# Editing an antibody Fv against a thioredoxin-like fold protein

The target is a bacterial thioredoxin-like fold domain-containing protein.

Target sequence: MLTVRILGPGCVSCNRLHKTLIDILDELGLAADVENIHDLDEIWRHGVMMTPALVINGETKSAGRLPTPAQIKEWLQTAAAQSSG

Starting Fv, numbered sequentially along each chain: VH: DVQLQESGPSLVKPSQTLSLTCSVTGDSITSGSWSWIRKFPGNRLEYMGYVDIDGKPYYNPSLKSRISITRDTSKNQYYLDLNSVTTEDTATYYCANLAKNYWGQGTLVTVSA VL: DIVLTQSPATLSVTPGNSVSLSCRASQSVSKYLHWYQQKSHESPRLLIKFASRRVSGIPSRFSGSGSGTDFTLSINSVETEDFGMYFCQQGAFHHLTFGGGTKLEIK

Structure prediction before any mutation:
């Protein structure tokens, strides 16, 4: 099962990313454990210097900007293929 | 007791590639994100990019076509390559882990003919 | 790009007096604004993280405030070891940027 983490302060951009992720997961028929991480000390400990940050299966895919839906879809499909192997 | 030490040439000719090494002792480079930052004459700081705990880089968009940040976990080192330099790339270059507040001492690199 | 504008560029102060340093962001950075000190011939040193959270080991005379676009670093009763450069830095959106710095010098 995919793990997806959104690191950020819970701003408008973080919420847009979360909604985009849910929509894409539904489109692809993928199950994922999606969580927003708002704790500033936890975000700082992950070593990301810019938010929002998107982490899929422990791998940071983007930070400091919203990725495109096409990028997110590609990342989720790749991660799902690796998880089902 | 963590130390970061920059090493590499202090003089690079225009159009060449600037290559620097950061040697890390006292911590593993797989334990966080490791950055390159430069300070221009006149005290302006520019964040160049980082390599994350998985070895994946992120680059400042202004440098994206010219920059490469890589690492070698067996040597506990990470690297900066900046291609096609001009005199405007003259700066003091720092390696750093910003989240842990580790900084190297900085190394001045001059780009001139 | 998010531009961080620090003012004043230079601040002359007699030890014992208090000062405030300003950092203004061109757009909101929420609380993702950090303050560094850089003394002559030294590397930058993190003082305040997330606008107001003092780093362990930093004297209590340093404090930070603000959110969004307007941020202040306050130094209550400046000591001689406090002279040097102060930079703000953000990482909320876009690539990470630094302010132009404020030089704190002895009057």
């Amino acid at each position: 099962m995919l793990t997806v983490r959104i690191l950020g302060p819970g701003c408008v951009s973080c919420n847009r990313l979360h909604k985009t992720l849910i929509d894409i997961l539904d489109e692809l028929g993928l199950a994922a454990d999606v969580e927003n991480i708002h704790d500033l000390d936890e975000i700082w400990r992950h070593g990301v210097m810019m938010t929002p940050a998107l982490v899929i299966n422990g791998e940071t895919k983007s930070a400091g900007r919203l990725p495109t839906p096409a990028q997110i879809k590609e990342w989720l499909q790749t991660a799902a293929a690796q998880s089902s192997g | 007791d963590v130390q970061l030490q920059e090493s590499g040439p202090s003089l690079v000719k225009p159009s060449q590639t600037l290559s620097l090494t950061c040697s890390v002792t006292g911590d593993s480079i797989t334990s966080g994100s490791w950055s390159w930052i430069r300070k221009f004459p006149g005290n302006r700081l520019e964040y160049m990019g980082y390599v994350d705990i998985d070895g994946k880089p992120y680059y400042n968009p202004s440098l994206k076509s010219r920059i490469s940040i890589t690492r070698d976990t067996s040597k506990n080192q990470y690297y900066l390559d900046l291609n096609s330099v001009t005199t405007e790339d003259t700066a003091t270059y720092y390696c750093a882990n910003l989240a842990k507040n580790y900084w190297g001492q900085g190394t001045l690199v001059t780009v001139s003919a | 790009d998010i531009v961080l504008t620090q003012s004043p560029a230079t601040l002359s102060v007699t030890p014992g007096n208090s000062v405030s340093l300003s950092c203004r962001a061109s757009q909101s950075v929420s609380k993702y604004l950090h303050w560094y000190q850089q003394k002559s011939h030294e590397s930058p040193r993190l003082l305040i993280k997330f606008a107001s959270r003092r780093v362990s080991g930093i004297p209590s005379r340093f404090s930070g405030s603000g959110s969004g676009t307007d941020f202040t670093l306050s130094i209550n009763s400046v000591e001689t070891e406090d002279f040097g450069m102060y930079f703000c830095q953000q990482g909320a959106f876009h690539h990470l940027t630094f302010g132009g710095g404020t030089k704190l010098e002895i009057k």

All structures and binding outcomes here are computed predictions, not measurements.

## Design 1

Heavy-chain K56 has no steady target contact, and light-chain F93 only grazes target C11, T51 and G64. Are K56A and F93T together likely to strengthen binding?

No, they probably weaken it, and the starting design remains the parent, the running best on which edits are made. Neither new residue is placed reliably, so the contacts offer no explanation.

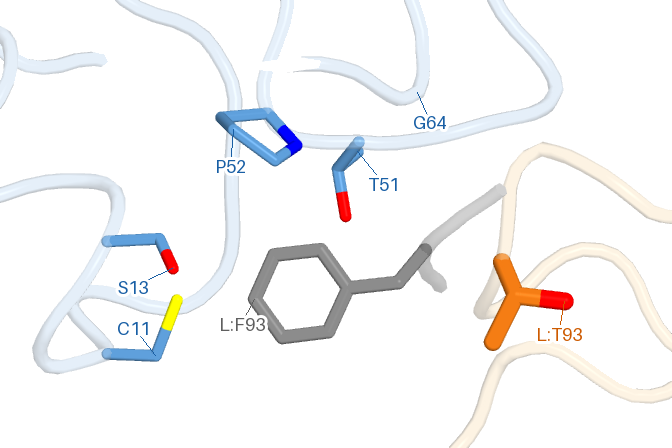
Light-chain F93T is shown near target C11, T51 and G64, with the old side chain gray, the new one orange and target residues blue. In every panel, a dashed line is a polar contact in that particular model; some don't hold up in repeat predictions, and the text doesn't count them.

## Design 2

Light-chain Y32, in CDR-L1, rests against target P9, L40 and T51. Could Y32T boost affinity?

No, binding likely stays level, and the edit is dropped. The threonine packs against target T51 and hydrogen-bonds to it. Light-chain F50 gains contact with target I43, while light-chain A92 loses a backbone hydrogen bond to target T51. The gains may roughly offset the loss of that bond and the ring's packing.

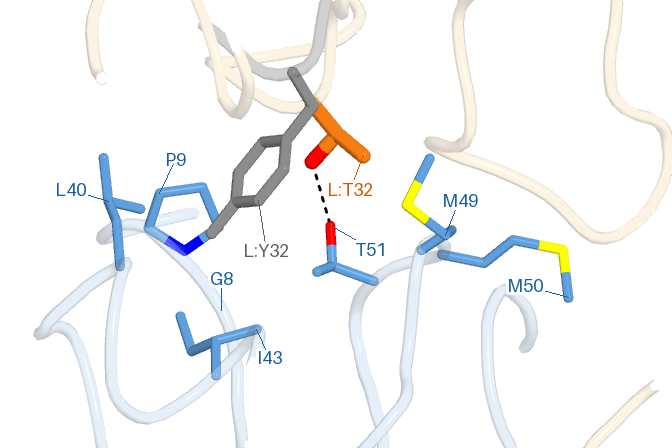
Light-chain Y32T is shown with target P9, L40, I43 and T51.

## Design 3

Heavy-chain D52 brushes target T60, and light-chain R53 forms a salt bridge with target D41. Do D52Y and R53Y push affinity up or down?

Down, by prediction, so the parent stays. The tyrosines' positions are uncertain. Tyrosine lacks the positive charge that pairs with target D41, a plausible cost, although the heavy-chain edit may also contribute.

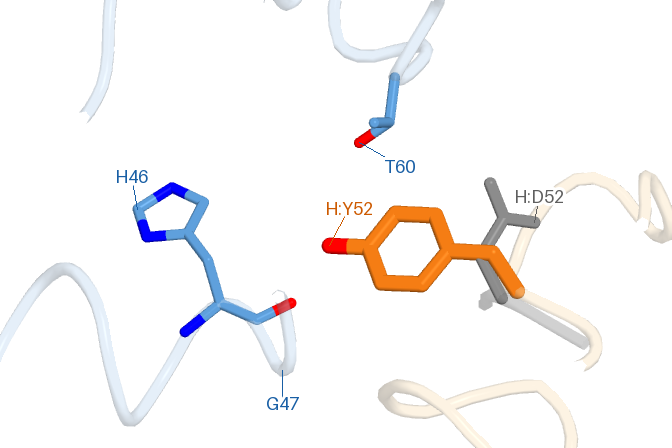
Heavy-chain D52Y is laid onto the parent's pose beside target H46, G47 and T60.

## Design 4

Heavy-chain K56 makes no lasting contact, while light-chain Y32 lies against target P9, L40 and T51. What's the binding verdict on K56R with Y32F?

Indifferent: no real change is predicted, and neither edit is kept. The new contacts are unresolved, but one edit preserves a positive charge and the other an aromatic ring, which may explain the tolerance.

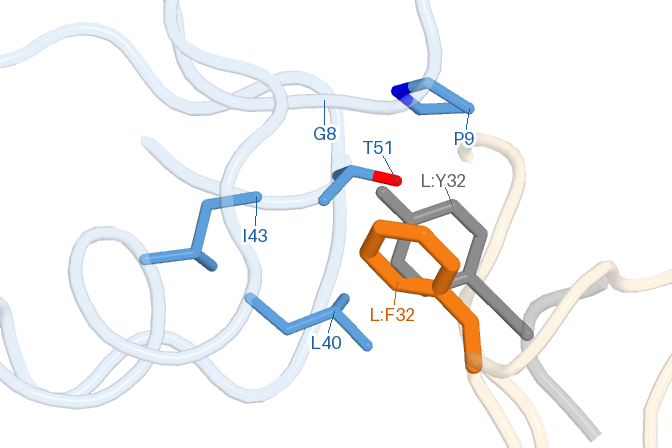
Light-chain Y32F appears with target P9, L40 and T51.

## Design 5

Heavy-chain D52 lightly touches target T60, as light-chain H95 does target M50. How would you characterise the impact of D52N and H95F on the bound state?

The bound state is predicted to be destabilised, and both edits are discarded. With faint contacts before and no dependable geometry after, the cause is unclear.

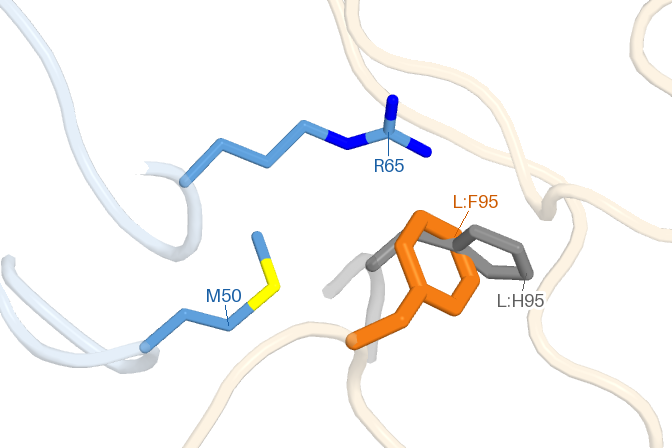
Light-chain H95F is shown beside target M50 and R65.

## Design 6

Heavy-chain Y58 just reaches target A63, and light-chain S30 just reaches target P9. Are Y58R and S30R likely to strengthen binding?

No, they probably weaken it, so the parent is unchanged. Neither arginine can be located with confidence. Long, charged side chains may be a poor match for these small nonpolar neighbours, but neither edit is tested alone.

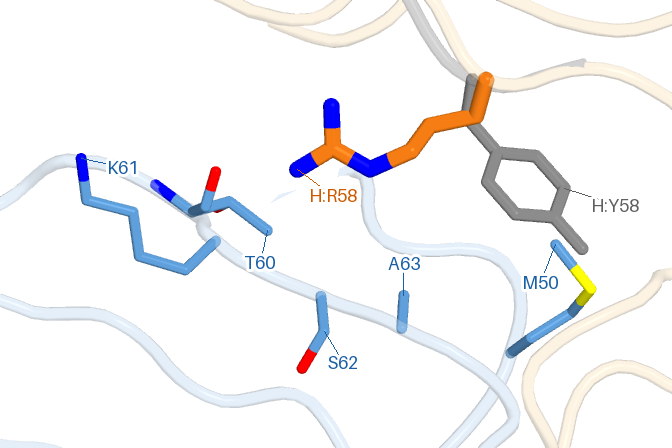
Heavy-chain Y58R is overlaid on the parent's pose near target M50, K61, S62 and A63.

## Design 7

Heavy-chain A99, in CDR-H3, contacts target G47 and hydrogen-bonds through its backbone to target W44. Light-chain Y32 covers target P9, L40 and T51. Could A99I with Y32N boost affinity?

No, binding likely stays level, and the pair is set aside. The isoleucine packs against target W44, G47 and M49 without the backbone bond, while the asparagine holds no steady contact. A hydrophobic gain may cancel a loss, or both edits may matter little.

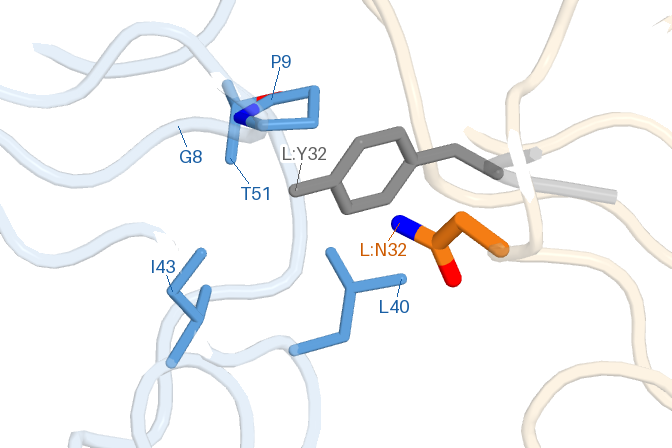
Light-chain Y32N is drawn with target P9, L40 and T51.

## Design 8

In CDR-L3, the backbone of light-chain A92 hydrogen-bonds to target T51, and light-chain L96 sits against target M49 and M50. Which way do A92L and L96K move affinity?

Down, the prediction says, and neither is retained. No trustworthy pose emerges. Burying a lysine's charge against methionines is probably costly, and the bulkier leucine could also disturb the backbone bonding.

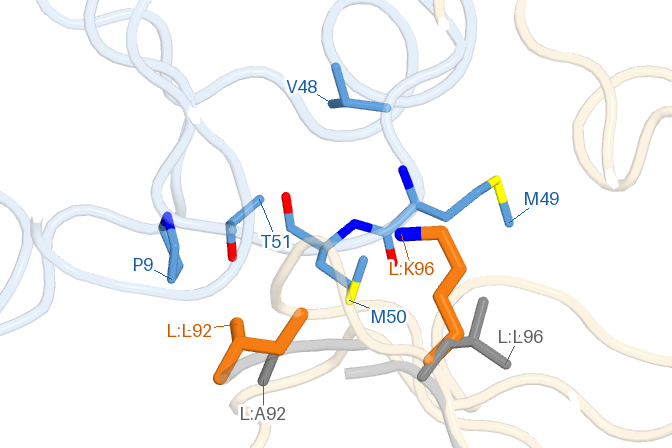
Light-chain A92L and L96K are laid onto the parent's pose near target P9, M49, M50 and T51.

## Design 9

Heavy-chain K56, in CDR-H2, has no regular partner on the target. What's the binding verdict on K56H alone?

Indifferent: predicted binding is about the same, and the parent keeps its lysine. The histidine has no well-defined placement. As with the arginine in design 4, the position may be too loosely engaged in this parent for the swap to register.

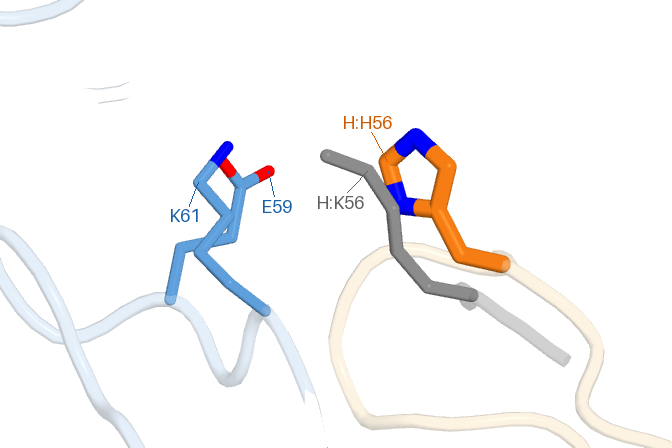
Heavy-chain K56H is superimposed on the parent's pose beside target E59 and K61.

## Design 10

Heavy-chain L98 presses against target M49, and light-chain R53 pairs with the charge of target D41. How do L98P and R53N affect the bound state?

It is destabilised in the prediction, so both are dropped. The new arrangement is uncertain. Proline could reshape CDR-H3 and reduce its packing, while asparagine cannot form the salt bridge. Design 3 also removes this arginine, but neither design isolates its role.

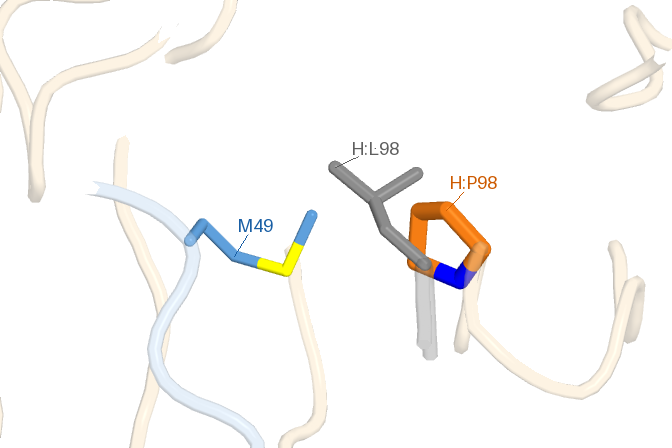
Heavy-chain L98P is laid onto the parent's pose next to target M49.

## Design 11

Light-chain F50, in CDR-L2, nestles against L40 and W44 on a target helix. Is F50W likely to strengthen binding?

No, it probably weakens it, and phenylalanine stays. The tryptophan's contacts cannot be assigned, but this single edit accounts for the outcome. Its larger ring system may not fit a space that accommodates phenylalanine.

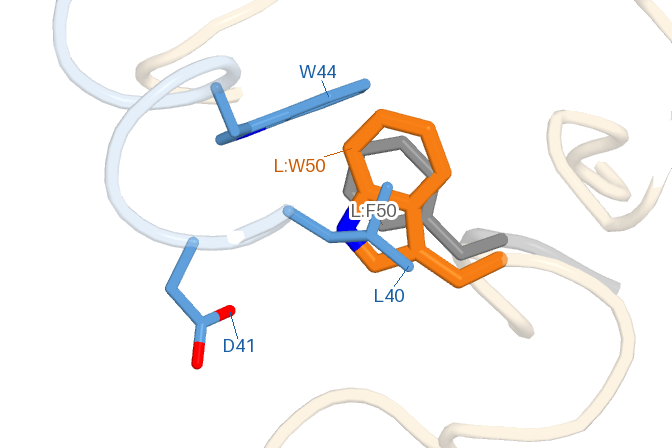
Light-chain F50W is overlaid on the parent's pose with target L40, D41 and W44.

## Design 12

Heavy-chain D54 lies near the like charge of target E59. Heavy-chain A99 meets target W44 and G47, and light-chain H94 skims target M50 and G64. Could D54W, A99I and H94G together boost affinity?

Yes, they likely boost binding, and this design becomes the parent. The tryptophan packs against target E59, the isoleucine covers target W44, G47 and M49, and the glycine makes a backbone-to-backbone hydrogen bond with target T51. Heavy-chain K56 now bonds to the backbone of target K61, and heavy-chain Y58 settles against target S62 and A63.

Relief of charge repulsion, added hydrophobic packing and glycine's backbone freedom could all help. None can be credited alone, and A99I also appears in design 7, where predicted binding stays level.

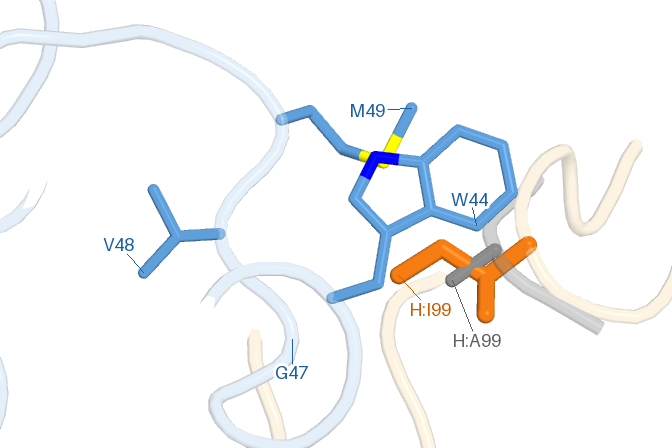
Heavy-chain A99I is shown with target W44, G47, V48 and M49.

## Design 13

Light-chain K31, in CDR-L1, makes only glancing contact with target L40. Does K31I push affinity up or down?

Down, as computed, so the edit is rejected. The isoleucine does pack against target L40, so the contacts do not explain the loss. This position may simply prefer a polar side chain.

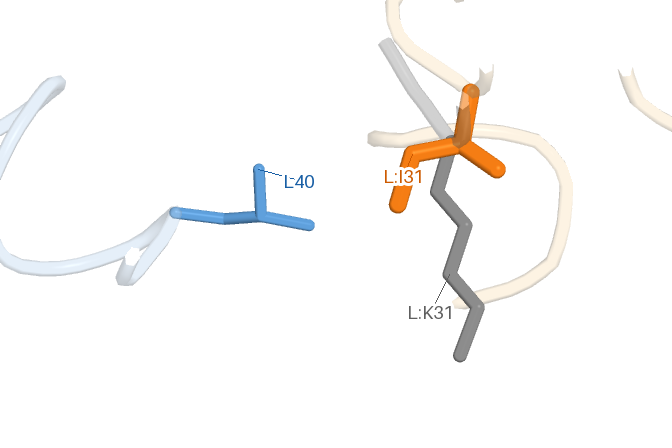
Light-chain K31I appears beside target L40.

## Design 14

Heavy-chain Y50 lies against target M49 and M50 and hydrogen-bonds to the backbone of the former. Light-chain G91 uses its backbone to bond with target T51. What's the binding verdict on Y50S with G91T?

Unfavorable: much weaker binding is predicted, and the parent stands. Neither replacement is reliably positioned. Serine is probably too short to cover the methionines, and a branched threonine may obstruct glycine's close backbone approach. Either or both could be responsible.

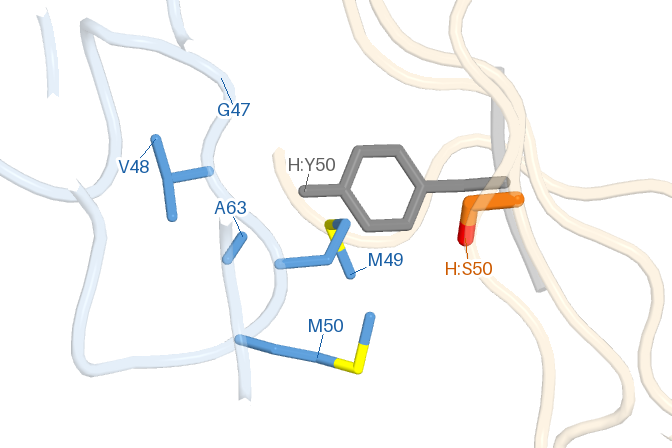
Heavy-chain Y50S is shown with target V48, M49 and M50.

## Design 15

Light-chain Y32 now contacts target G8, P9, L40 and I43 and hydrogen-bonds to the backbone of target H38. Light-chain L96 leans on target M49. How would you characterise the impact of Y32R and L96A on the bound state?

It is predicted to be strongly destabilised, and neither edit is carried forward. The new contacts are unknown. Alanine may leave a gap beside the methionine, while arginine brings charge to a largely nonpolar patch. Earlier designs tolerate uncharged replacements for light-chain Y32, and both designs that replace light-chain L96 fare worse, which suggests, without proving, that the leucine matters.

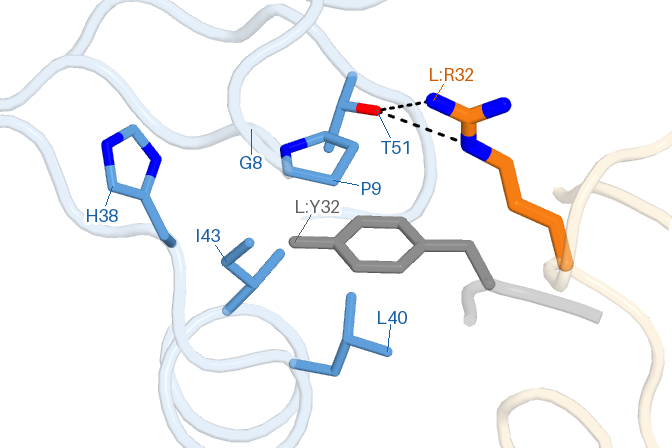
Light-chain Y32R is drawn with target G8, P9, H38, L40 and I43.

## Design 16

Heavy-chain L98 packs against target M49, and light-chain S30 grazes target P9. Are L98I and S30T likely to strengthen binding?

Yes, likely, and both pass into the new parent. The isoleucine still meets target M49, and the threonine still only brushes target P9, so the contacts reveal no cause. Both new side chains branch close to the backbone, which might steady their loops.

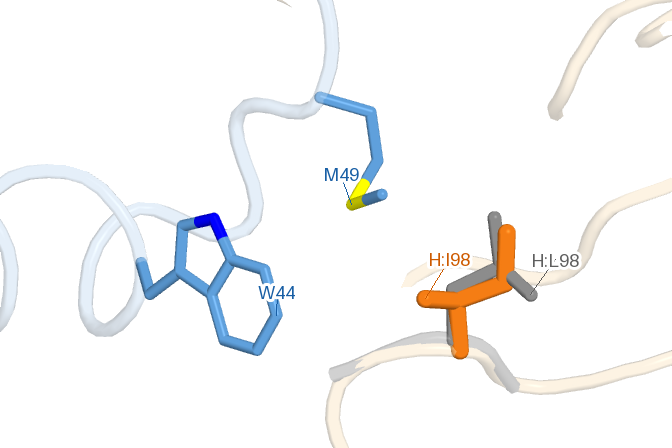
Heavy-chain L98I is shown beside target W44 and M49.

## Design 17

Heavy-chain K56 now hydrogen-bonds to the backbone of target T60 and K61, while light-chain K31 hardly reaches target L40. Could K56H with K31S boost affinity?

Yes, the pair likely boosts binding and is carried forward. The histidine packs against target E59 and hydrogen-bonds to it and to the backbone of target T60. The serine only skims target L40, and light-chain Y32 loses its packing against target P9, L40 and I43.

K56H alone is predicted to be neutral in design 9. It may help now that CDR-H2 engages this target strand, or the gain may come from the small, polar serine.

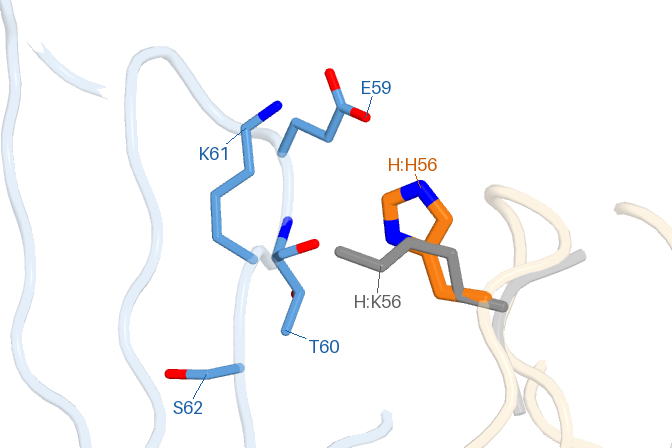
Heavy-chain K56H appears with target E59, T60, K61 and S62.

## Design 18

Light-chain H34, in CDR-L1, rests against target W44. Does H34N send affinity up or down?

Up, by prediction, and the edit is kept. The asparagine still contacts target W44. Light-chain Y32 gains packing against target L40 and W44, and light-chain K49, in the framework, gains a salt bridge with target D41. Heavy-chain Y58 loses a hydrogen bond to the backbone of target T60. The smaller side chain may let its neighbours settle closer to the helix.

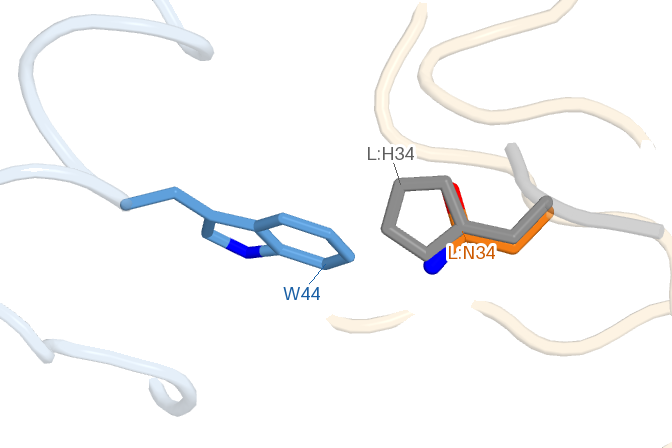
Light-chain H34N is shown next to target W44.

## The overall best design

Design 18 is the best overall, with a confidently modelled interface and far better predicted binding than the start. It carries heavy-chain D54W, K56H, L98I and A99I, and light-chain S30T, K31S, H34N and H94G.

Final sequence: VH: DVQLQESGPSLVKPSQTLSLTCSVTGDSITSGSWSWIRKFPGNRLEYMGYVDIWGHPYYNPSLKSRISITRDTSKNQYYLDLNSVTTEDTATYYCANIIKNYWGQGTLVTVSA VL: DIVLTQSPATLSVTPGNSVSLSCRASQSVTSYLNWYQQKSHESPRLLIKFASRRVSGIPSRFSGSGSGTDFTLSINSVETEDFGMYFCQQGAFGHLTFGGGTKLEIK

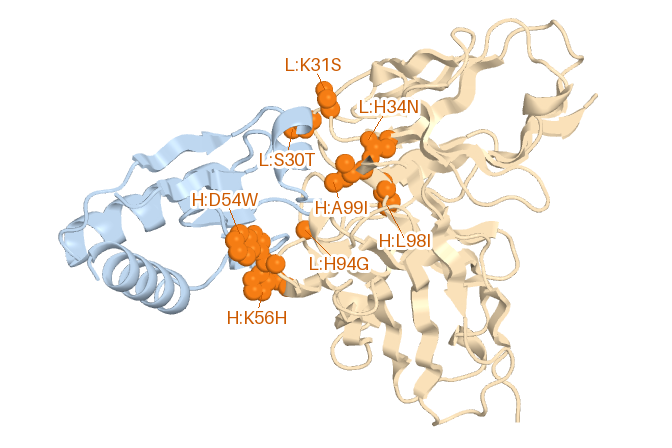
The final complex shows the target in pale blue and the binder in pale orange, with side chains that differ from the start as orange spheres.

## What this target wants from a binder

The predictions favor nonpolar cover for target M49 and M50, supplied by heavy-chain Y47, Y50, Y58, I98 and I99 and light-chain L96. Neighbouring target T51 takes hydrogen bonds from the backbone of light-chain G91, A92 and G94, where small residues appear to suit.

On the helix, they favor surrounding target W44 with light-chain Y32, L46, F50 and a compact N34, and meeting target D41 with the positive charges of light-chain K49 and R53. Near target E59, they favor rings that can pack and hydrogen-bond, heavy-chain W54 and H56, with no acidic side chain at heavy-chain position 54.

Single edits argue against tryptophan at light-chain position 50 and isoleucine at light-chain position 31. Less certainly, because the edits come in pairs, the predictions disfavor removing light-chain R53, shrinking or charging the residues over the methionines, putting proline at heavy-chain position 98, and enlarging light-chain G91 or A92.